The target is a putative response regulator, CheY, from Deinococcus.

Target sequence: MRPTLRILLLEPDPGDLLLVQEALSRHPAVAVTCCQCAADVLSALRDPDLTLPHLILMEPYLPKESGVDLIRTIKNDPRSGFIPLIALSSVDDMASVALAYSLGVSSYVLKPSTYKDFEARLDAMLNFWHFAGQHLPVAQ

Starting nanobody, numbered sequentially along the chain: QVQLVESGGALVQPGGSLRLSCAASGFTISDKWMRWYRQAPGKEREWVAGMLGGTGVTSYEDSVKGRFTISRDDARNTVYLQMNSLKPEDTAVYYCNVKLRRSYWGQGTQVTVSS

Folding the sequences together gives this model.
């Protein structure tokens, strides 16, 4: 028996968004809020009528805006800074990975080249956060 | 070497049909997320359709649902886009795409729908 894990997902490419949504849909105890830009993310986190996510899953390297600035904004805001932020990206150079961790990313998940490997990585991440990860108490 | 080569683009009349092909080399398509995108003049490239490897699940952009069908031939390592009931707004360069460690694109094939 697992409580529903709320994920806020930022993926600006509709093709990649579909990939991530399909992989997450195989997990019945997961609820996903999808965002395509930084403004969507900030709007969702700032809405007092919405329940905060347990996790933020995002592409840090956005095509038309700074994901670095977005991560800083999220992590510096006392309302959202405690939420684990998981980078999900194809970028694998060590400088980019190190930068993400220095900004407070909880883990950096490299997008693999096959869907089977992608499912396996998401399964591992979700099982960790359902069973082992400590969340702040859910208000609702 | 990862390579994608599109073909099958042509000039067709409204209501016509085309089948685009994307021949892949340097990797096996059967377990990959294969996609079609298009770019109309003066517009940004937009996603059209995708097919998940392994499961075979397909998805389509709303404006092409029911008219376009993505498929694959694993023996030929080729992805197809069957386009029916073509409209002038479908005029674009169509690109095949795969994401491995990075995103790989074909050169594109021009589809023109005009009377």
């Amino acid at each position: 028996m697992r409580p529903t894990l709320r994920i806020l997902l930022l993926e600006p490419d509709p093709g990649d968004l579909l990939l991530v949504q399909e992989a997450l849909s195989r997990h019945p105890a997961v609820a996903v809020t999808c965002c395509q830009c930084a403004a969507d993310v900030l709007s969702a986190l700032r809405d007092p009528d919405l329940t905060l996510p347990h996790l933020i899953l995002m592409e840090p390297y956005l095509p038309k805006e700074s994901g670095v600035d977005l991560i800083r904004t999220i992590k510096n805001d006392p309302r959202s800074g405690f939420i684990p932020l998981i980078a999900l990206s194809s970028v694998d150079d060590m400088a980019s990975v190190a930068l993400a961790y220095s900004l407070g990313v909880s883990s950096y998940v490299l997008k693999p080249s096959t869907y089977k490997d992608f499912e396996a990585r998401l399964d591992a991440m979700l099982n960790f956060w359902h069973f082992a990860g400590q969340h702040l108490p859910v208000a609702q | 070497q990862v390579q994608l080569v599109e073909s099958g683009g042509a000039l067709v009349q409204p209501g016509g049909s085309l089948r685009l092909s994307c021949a892949a080399s340097g990797f096996t398509i059967s377990d990959k997320w294969m996609r079609w995108y298009r770019q109309a003049p003066g517009k940004e490239r937009e996603w059209v359709a995708g097919m998940l490897g392994g499961t075979g699940v397909t998805s389509y952009e709303d404006s092409v649902k029911g008219r376009f069908t993505i498929s694959r031939d694993d023996a030929r390592n080729t992805v197809y886009l069957q386009m029916n009931s073509l409209k002038p707004e479908d005029t674009a360069v169509y690109y095949c795409n795969v994401k491995l460690r990075r995103s790989y694109w074909g050169q594109g094939t021009q589809v023109t729908v005009s009377s």

All structures and changes in binding described here are computed predictions, not measurements.

## Round 1: positions 52 and 59

There is reason to expect that L52Q with S59L makes binding weaker than in the starting design, the first baseline. In the binder's CDR2, Leu52 packs against the target's Glu22 and Tyr115, and Ser59 against its Leu18. The variant has no reliable pose. Polar glutamine may suit this patch poorly, but either change could be responsible.

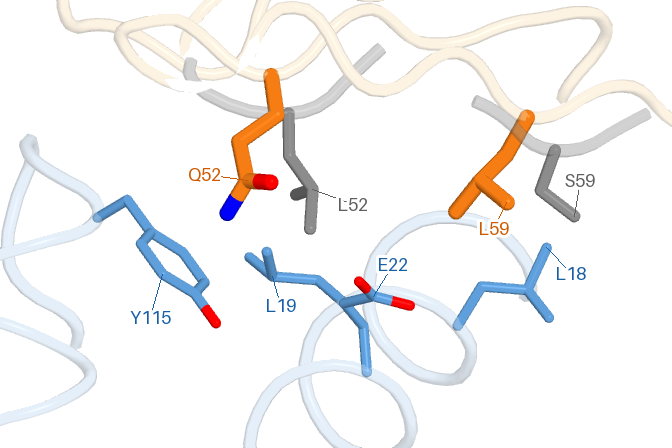
L52Q and S59L near target Leu18, Leu19, Glu22 and Tyr115, with old side chains gray, new ones orange and target residues blue. Dashes in these pictures mark polar contacts in a single prediction; only those that persist from model to model count as bonds in the text.

## Round 2: positions 52 and 100

Predicted binding by the L52Y and L100N variant trails the baseline. Leu100, in CDR3, normally rests on the target's Ser113. Both leucines give way to more polar residues, one much bulkier, and the binder's placement becomes uncertain.

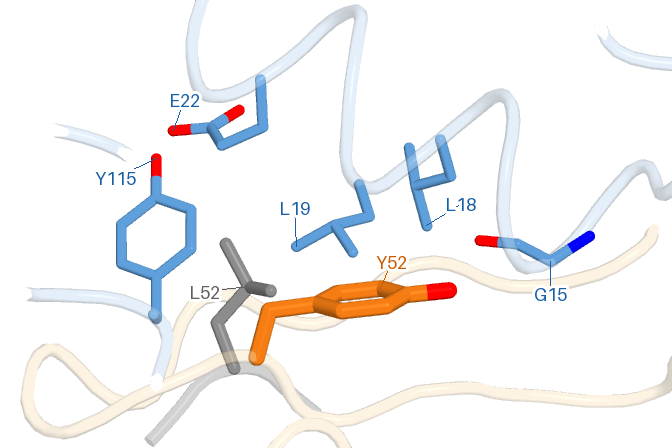
L52Y laid onto the baseline pose, near target Leu18, Leu19, Glu22 and Tyr115.

## Round 3: position 101

R101L is expected to weaken binding. Arg101 in CDR3 only grazes the target's Ser90, yet no dependable pose emerges with leucine. So faint a contact does not explain the result, though the lost positive charge may matter.

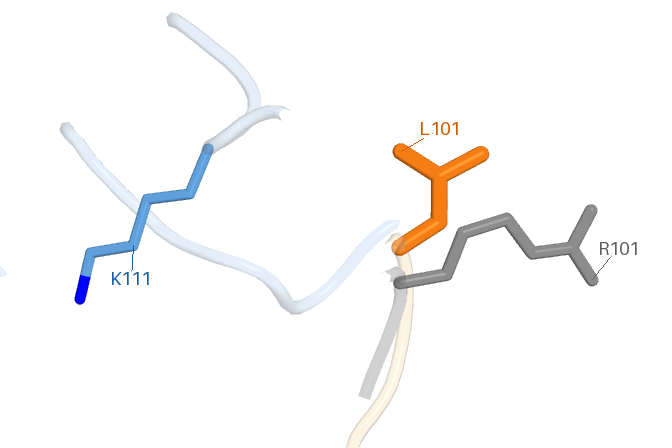
R101L near target Lys111.

## Round 4: position 59

Against the target, the S59N form is predicted to perform on a par with the baseline, which stays in place. Asn59 gives up serine's contact with the target's Leu18, and the binder's Trp33 loses Leu18 too. These contacts seem to contribute little here.

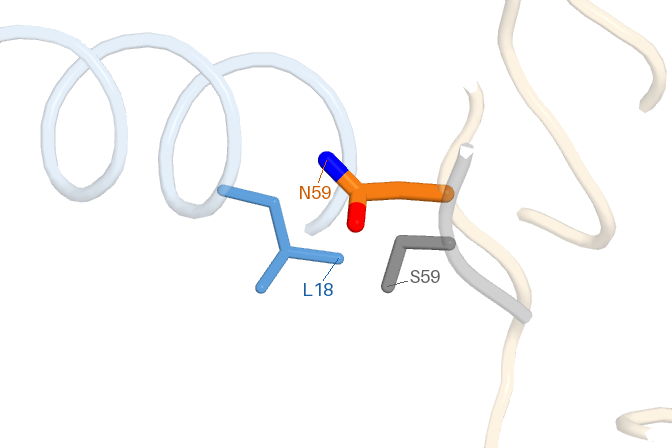
S59N beside target Leu18.

## Round 5: positions 59 and 100

Owing to S59L with L100D, the modelled complex weakens. Leucine adds bulk by the target's Leu18, and aspartate puts a charge where Leu100 meets its Ser113. Without a trustworthy pose, neither can be singled out.

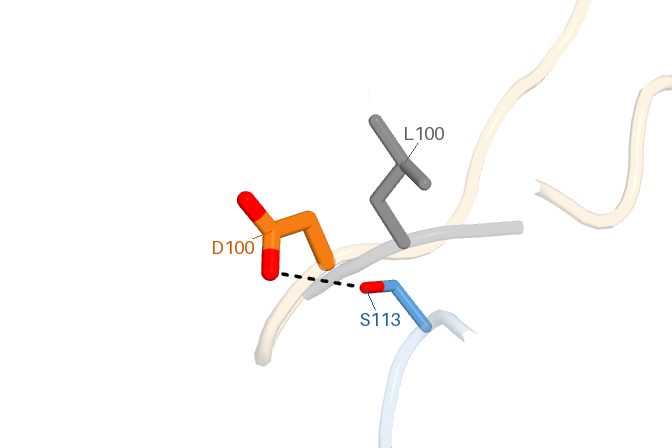
L100D beside target Ser113.

## Round 6: position 33

Where W33Y is made, predicted affinity slips. Trp33 in CDR1 hydrogen-bonds to the backbone of the target's Gly15 and packs on its Leu18 and Leu19. Tyrosine yields no clear pose, perhaps because its ring and hydroxyl fit this largely nonpolar spot badly.

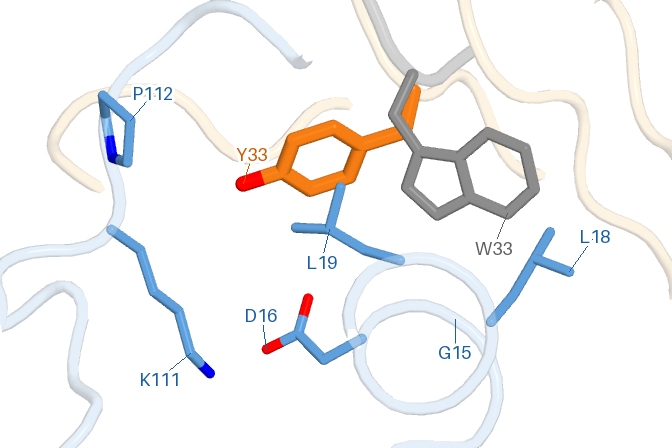
W33Y near target Gly15, Asp16, Leu18 and Leu19.

## Round 7: positions 33 and 103

There is reason to expect that W33V with S103Y makes binding stronger. Val33 packs on the target's Gly15 and Leu19, giving up tryptophan's hydrogen bond and Leu18 contact. In CDR3, Tyr103 reaches far enough to hydrogen-bond to the target's Asp13, where serine had no lasting contact.

The binder's Arg35 also gains packing on Gly15, and its Lys99 a hydrogen bond to Ser90. The new polar contacts may outweigh the lost ring, though the credit cannot be divided. Both changes enter the baseline.

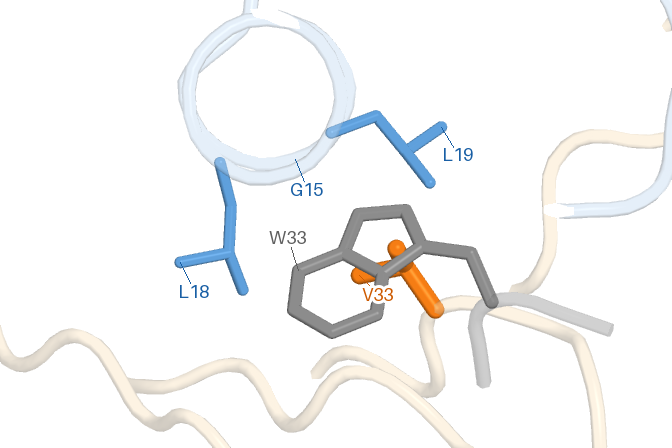
W33V near target Gly15, Leu18 and Leu19.

## Round 8: position 32

Predicted binding by the K32Y variant surpasses the baseline. Lys32 in CDR1 now touches only the target's Ser113, whereas tyrosine covers both Ser113 and Thr114. A flat ring probably packs on this loop better than a flexible, charged chain. Tyr32 is carried forward.

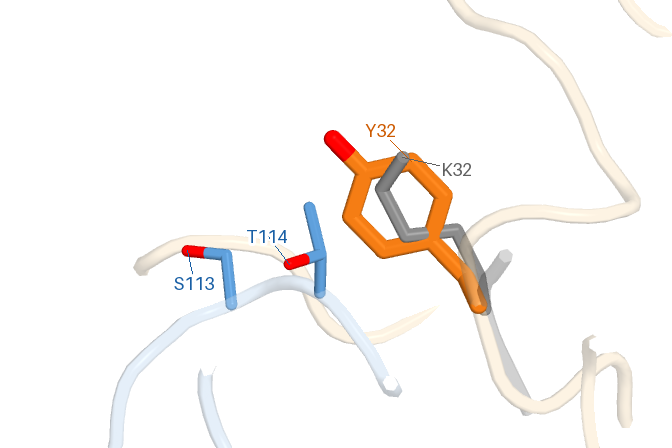
K32Y beside target Ser113 and Thr114.

## Round 9: positions 31 and 52

D31I with L52M is expected to weaken binding greatly. In this baseline, Asp31 in CDR1 packs on the target's Thr114 and forms a backbone-to-backbone hydrogen bond with Tyr115, while Leu52 sits among Leu18, Leu19, Glu22 and Tyr115. The variant cannot be placed reliably, suggesting that at least one site needs more than a hydrophobic side chain.

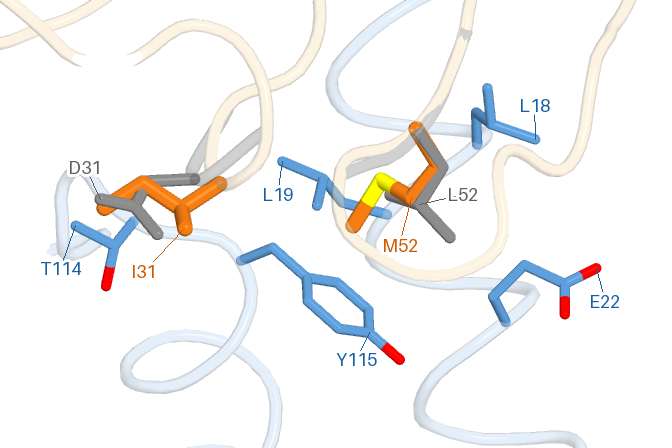
L52M and D31I laid onto the baseline pose, near target Leu18, Leu19, Glu22, Thr114 and Tyr115.

## Round 10: positions 31 and 53

Against the target, the D31T and G53L form is predicted to perform worse than the baseline. Thr31 still touches the target's Thr114 but loses the backbone bond to Tyr115. In CDR2, Gly53 brushes Tyr115, while leucine finds no stable partner. The binder's Thr55 gains packing on Tyr115, apparently too little to compensate.

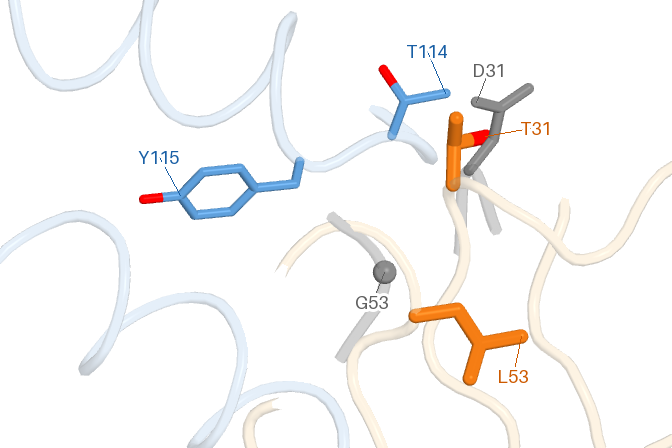
D31T and G53L near target Thr114 and Tyr115.

## Round 11: positions 35 and 101

Owing to R35M with R101L, the modelled complex weakens sharply. In this baseline, Arg35 in CDR1 forms salt bridges with the target's Asp13 and Asp16, and Arg101 with its Asp92. Met35 keeps only the packing on Gly15, and Leu101 makes no steady contact.

The binder's Asp31 also loses its packing on Thr114, and Lys99 its bond to Ser90. Leaving the target's acidic groups without these positive partners is the likely cost.

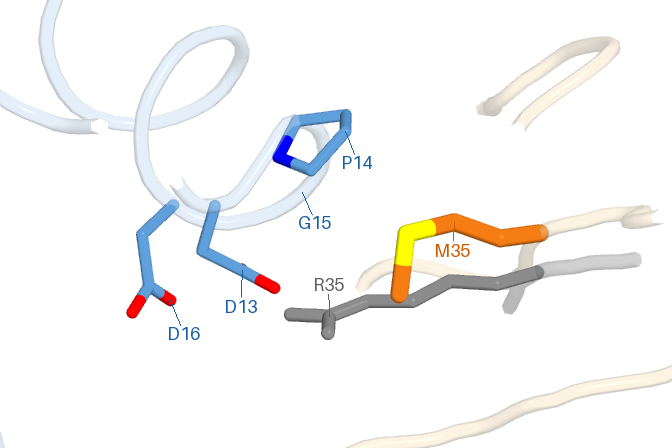
R35M near target Asp13, Pro14, Gly15 and Asp16.

## Round 12: positions 50 and 52

Where G50P and L52P are made, predicted affinity drops steeply. Gly50 in CDR2 lies lightly against the target's Leu18, near the patch that Leu52 fills. No credible pose remains. Proline restricts the backbone and lacks an amide hydrogen, so the pair may distort CDR2.

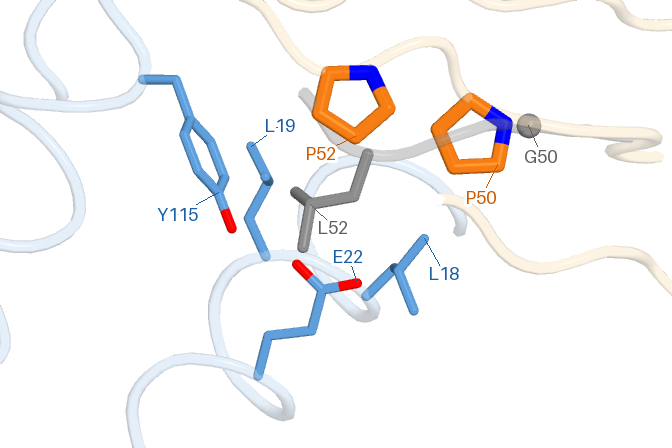
L52P and G50P near target Leu18, Leu19, Glu22 and Tyr115.

## Round 13: positions 31 and 33

There is reason to expect that D31F with V33I makes binding much weaker. Both add bulk, one where Asp31 meets the target's Thr114 and Tyr115, the other where Val33 meets its Leu19. Crowding is possible, but the pose is too uncertain to show it.

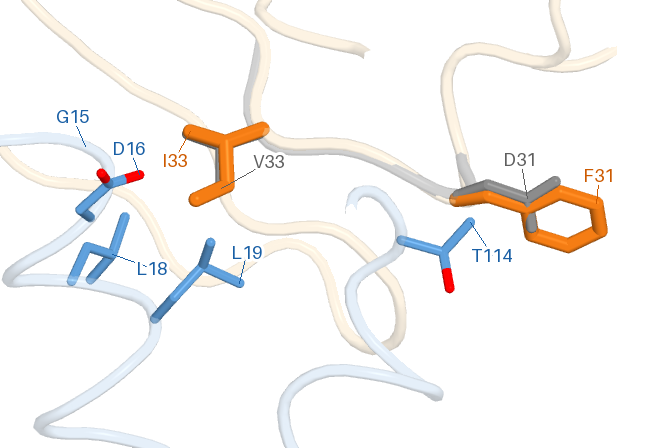
V33I and D31F laid onto the baseline pose, near target Gly15, Leu18, Leu19 and Thr114.

## Round 14: positions 52 and 55

Predicted binding by the L52Y and T55S variant falls far behind the baseline, with no settled pose. Thr55 only skims the target's Tyr115, and serine is a modest change. Tyr52, also present in round 2, is the likelier cause, as its ring may not fit between Leu18, Leu19, Glu22 and Tyr115.

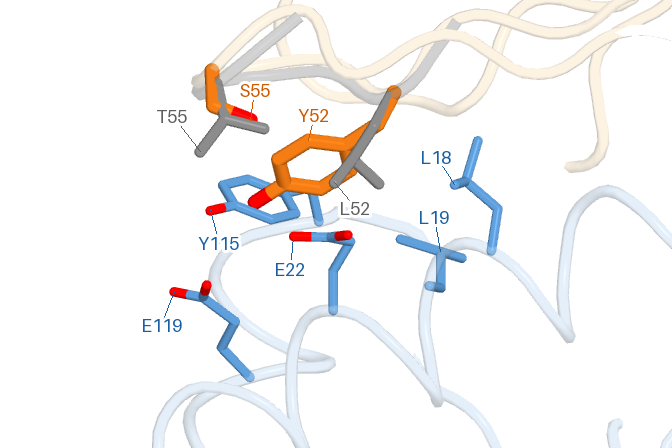
L52Y and T55S laid onto the baseline pose, near target Leu18, Leu19, Glu22 and Tyr115.

## Round 15: positions 32 and 52

Y32K with L52F is expected to weaken binding severely. The first change undoes round 8's gain at the target's Ser113 and Thr114, and the second puts another ring at position 52. The earlier Lys32 design had a defined pose and this one does not, which casts suspicion on Phe52.

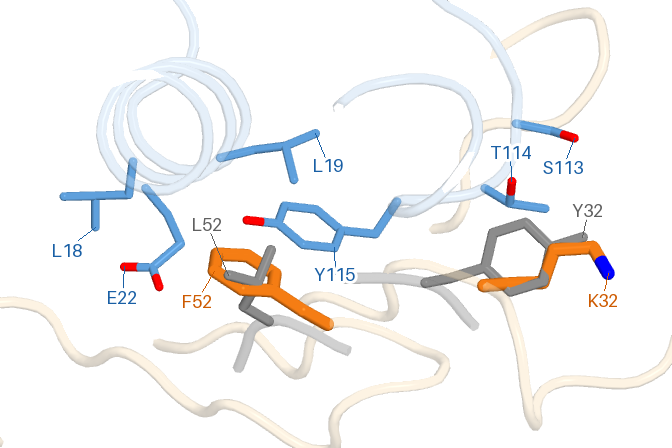
L52F and Y32K near target Leu18, Leu19, Glu22, Ser113, Thr114 and Tyr115.

## Round 16: positions 50 and 52

Against the target, the G50I and L52I form is predicted to perform better than the baseline. Ile52 keeps leucine's contacts with the target's Leu18, Leu19, Glu22 and Tyr115. Ile50 packs on Pro14 and Gly15, where glycine had no side chain to offer.

The binder's Thr55 gains packing on Tyr115 and Val57 on Leu18, while Arg35 loses Gly15. Fuller nonpolar coverage plausibly explains the gain, although neither change is tested alone. Both join the baseline.

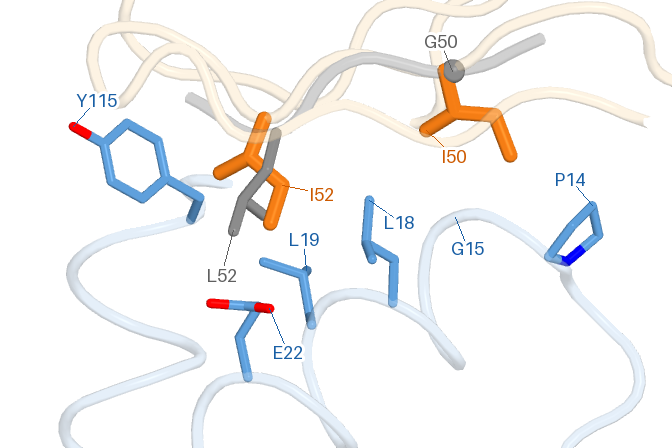
L52I and G50I near target Pro14, Gly15, Leu18, Leu19, Glu22 and Tyr115.

## Round 17: positions 32 and 101

Owing to Y32A with R101K, the modelled complex weakens. Ala32 loses the ring's packing on the target's Ser113 and Thr114. Lys101 forms a salt bridge with Asp92, which arginine only grazes in this baseline, but the binder's Lys99 loses its bond to Ser90. The new bridge does not seem to repay these losses.

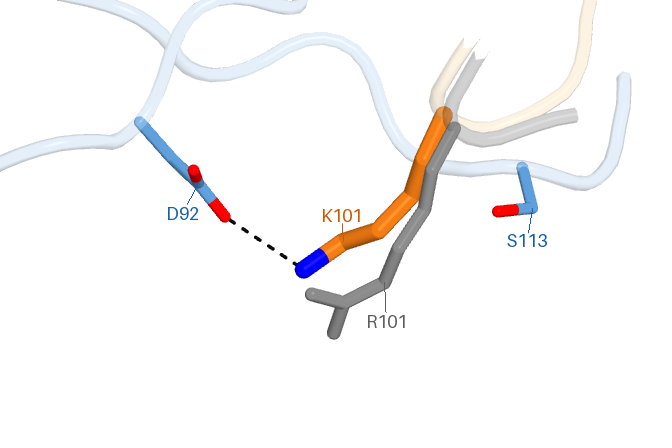
R101K near target Asp92 and Ser113.

## Round 18: positions 35 and 55

Where R35Q and T55L are made, predicted affinity falls a long way. Neutral Gln35 loses the salt bridges to the target's Asp13 and Asp16 and hardly reaches Gly15. Leu55 keeps threonine's packing on Tyr115, adds Glu22, and hydrogen-bonds to Tyr115 through its backbone. As in round 11, the missing arginine is the probable cause.

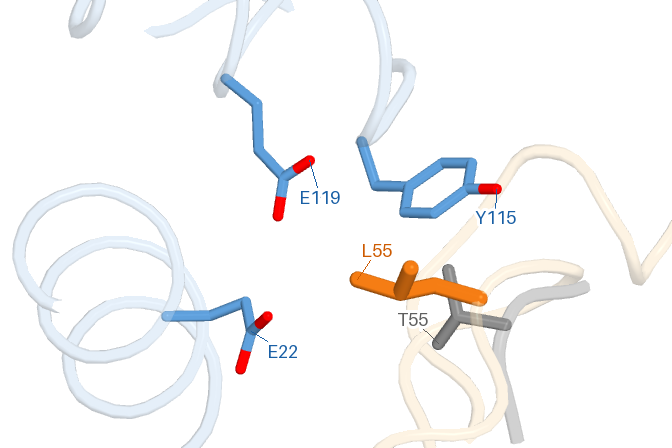
T55L near target Glu22, Tyr115 and Glu119.

## What the target wants

The best design is the round 16 baseline, carrying K32Y, W33V, G50I, L52I and S103Y. It has a confidently modelled interface and is predicted to bind far better than the start.

Final sequence: QVQLVESGGALVQPGGSLRLSCAASGFTISDYVMRWYRQAPGKEREWVAIMIGGTGVTSYEDSVKGRFTISRDDARNTVYLQMNSLKPEDTAVYYCNVKLRRYYWGQGTQVTVSS

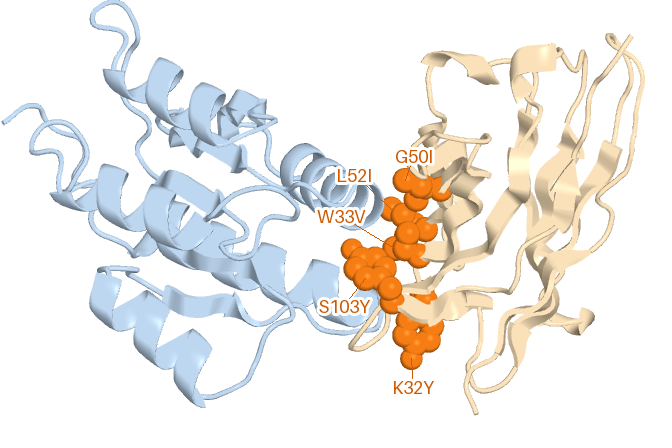
The final complex, with the target pale blue, the binder pale orange and side chains that differ from the start as orange spheres.

The predictions favor positive and hydrogen-bonding partners for the target's Asp13 and Asp16: Arg35 bridges both, Lys99 pairs with Asp16, and Tyr103 bonds to Asp13. Arg101 near Asp92 also seems worth keeping. The binder's framework adds Glu44 against the target's Lys64 and Trp47 against Pro14, though neither these nor Lys99 is varied.

Along the target's helical surface from Pro14 to Glu22, and at Tyr115, the predictions favor branched aliphatic side chains: Val33, Ile50, and isoleucine or leucine at 52. At the Ser113 and Thr114 loop they favor Tyr32, with Asp31 retained beside it.

They disfavor neutral residues at 35, leucine at 101, tyrosine at 33, prolines in CDR2, and aromatic, polar or methionine side chains at 52. Replacing Asp31 or Leu100 also fares poorly. Most of these warnings come from paired changes, so they are less certain for any single residue.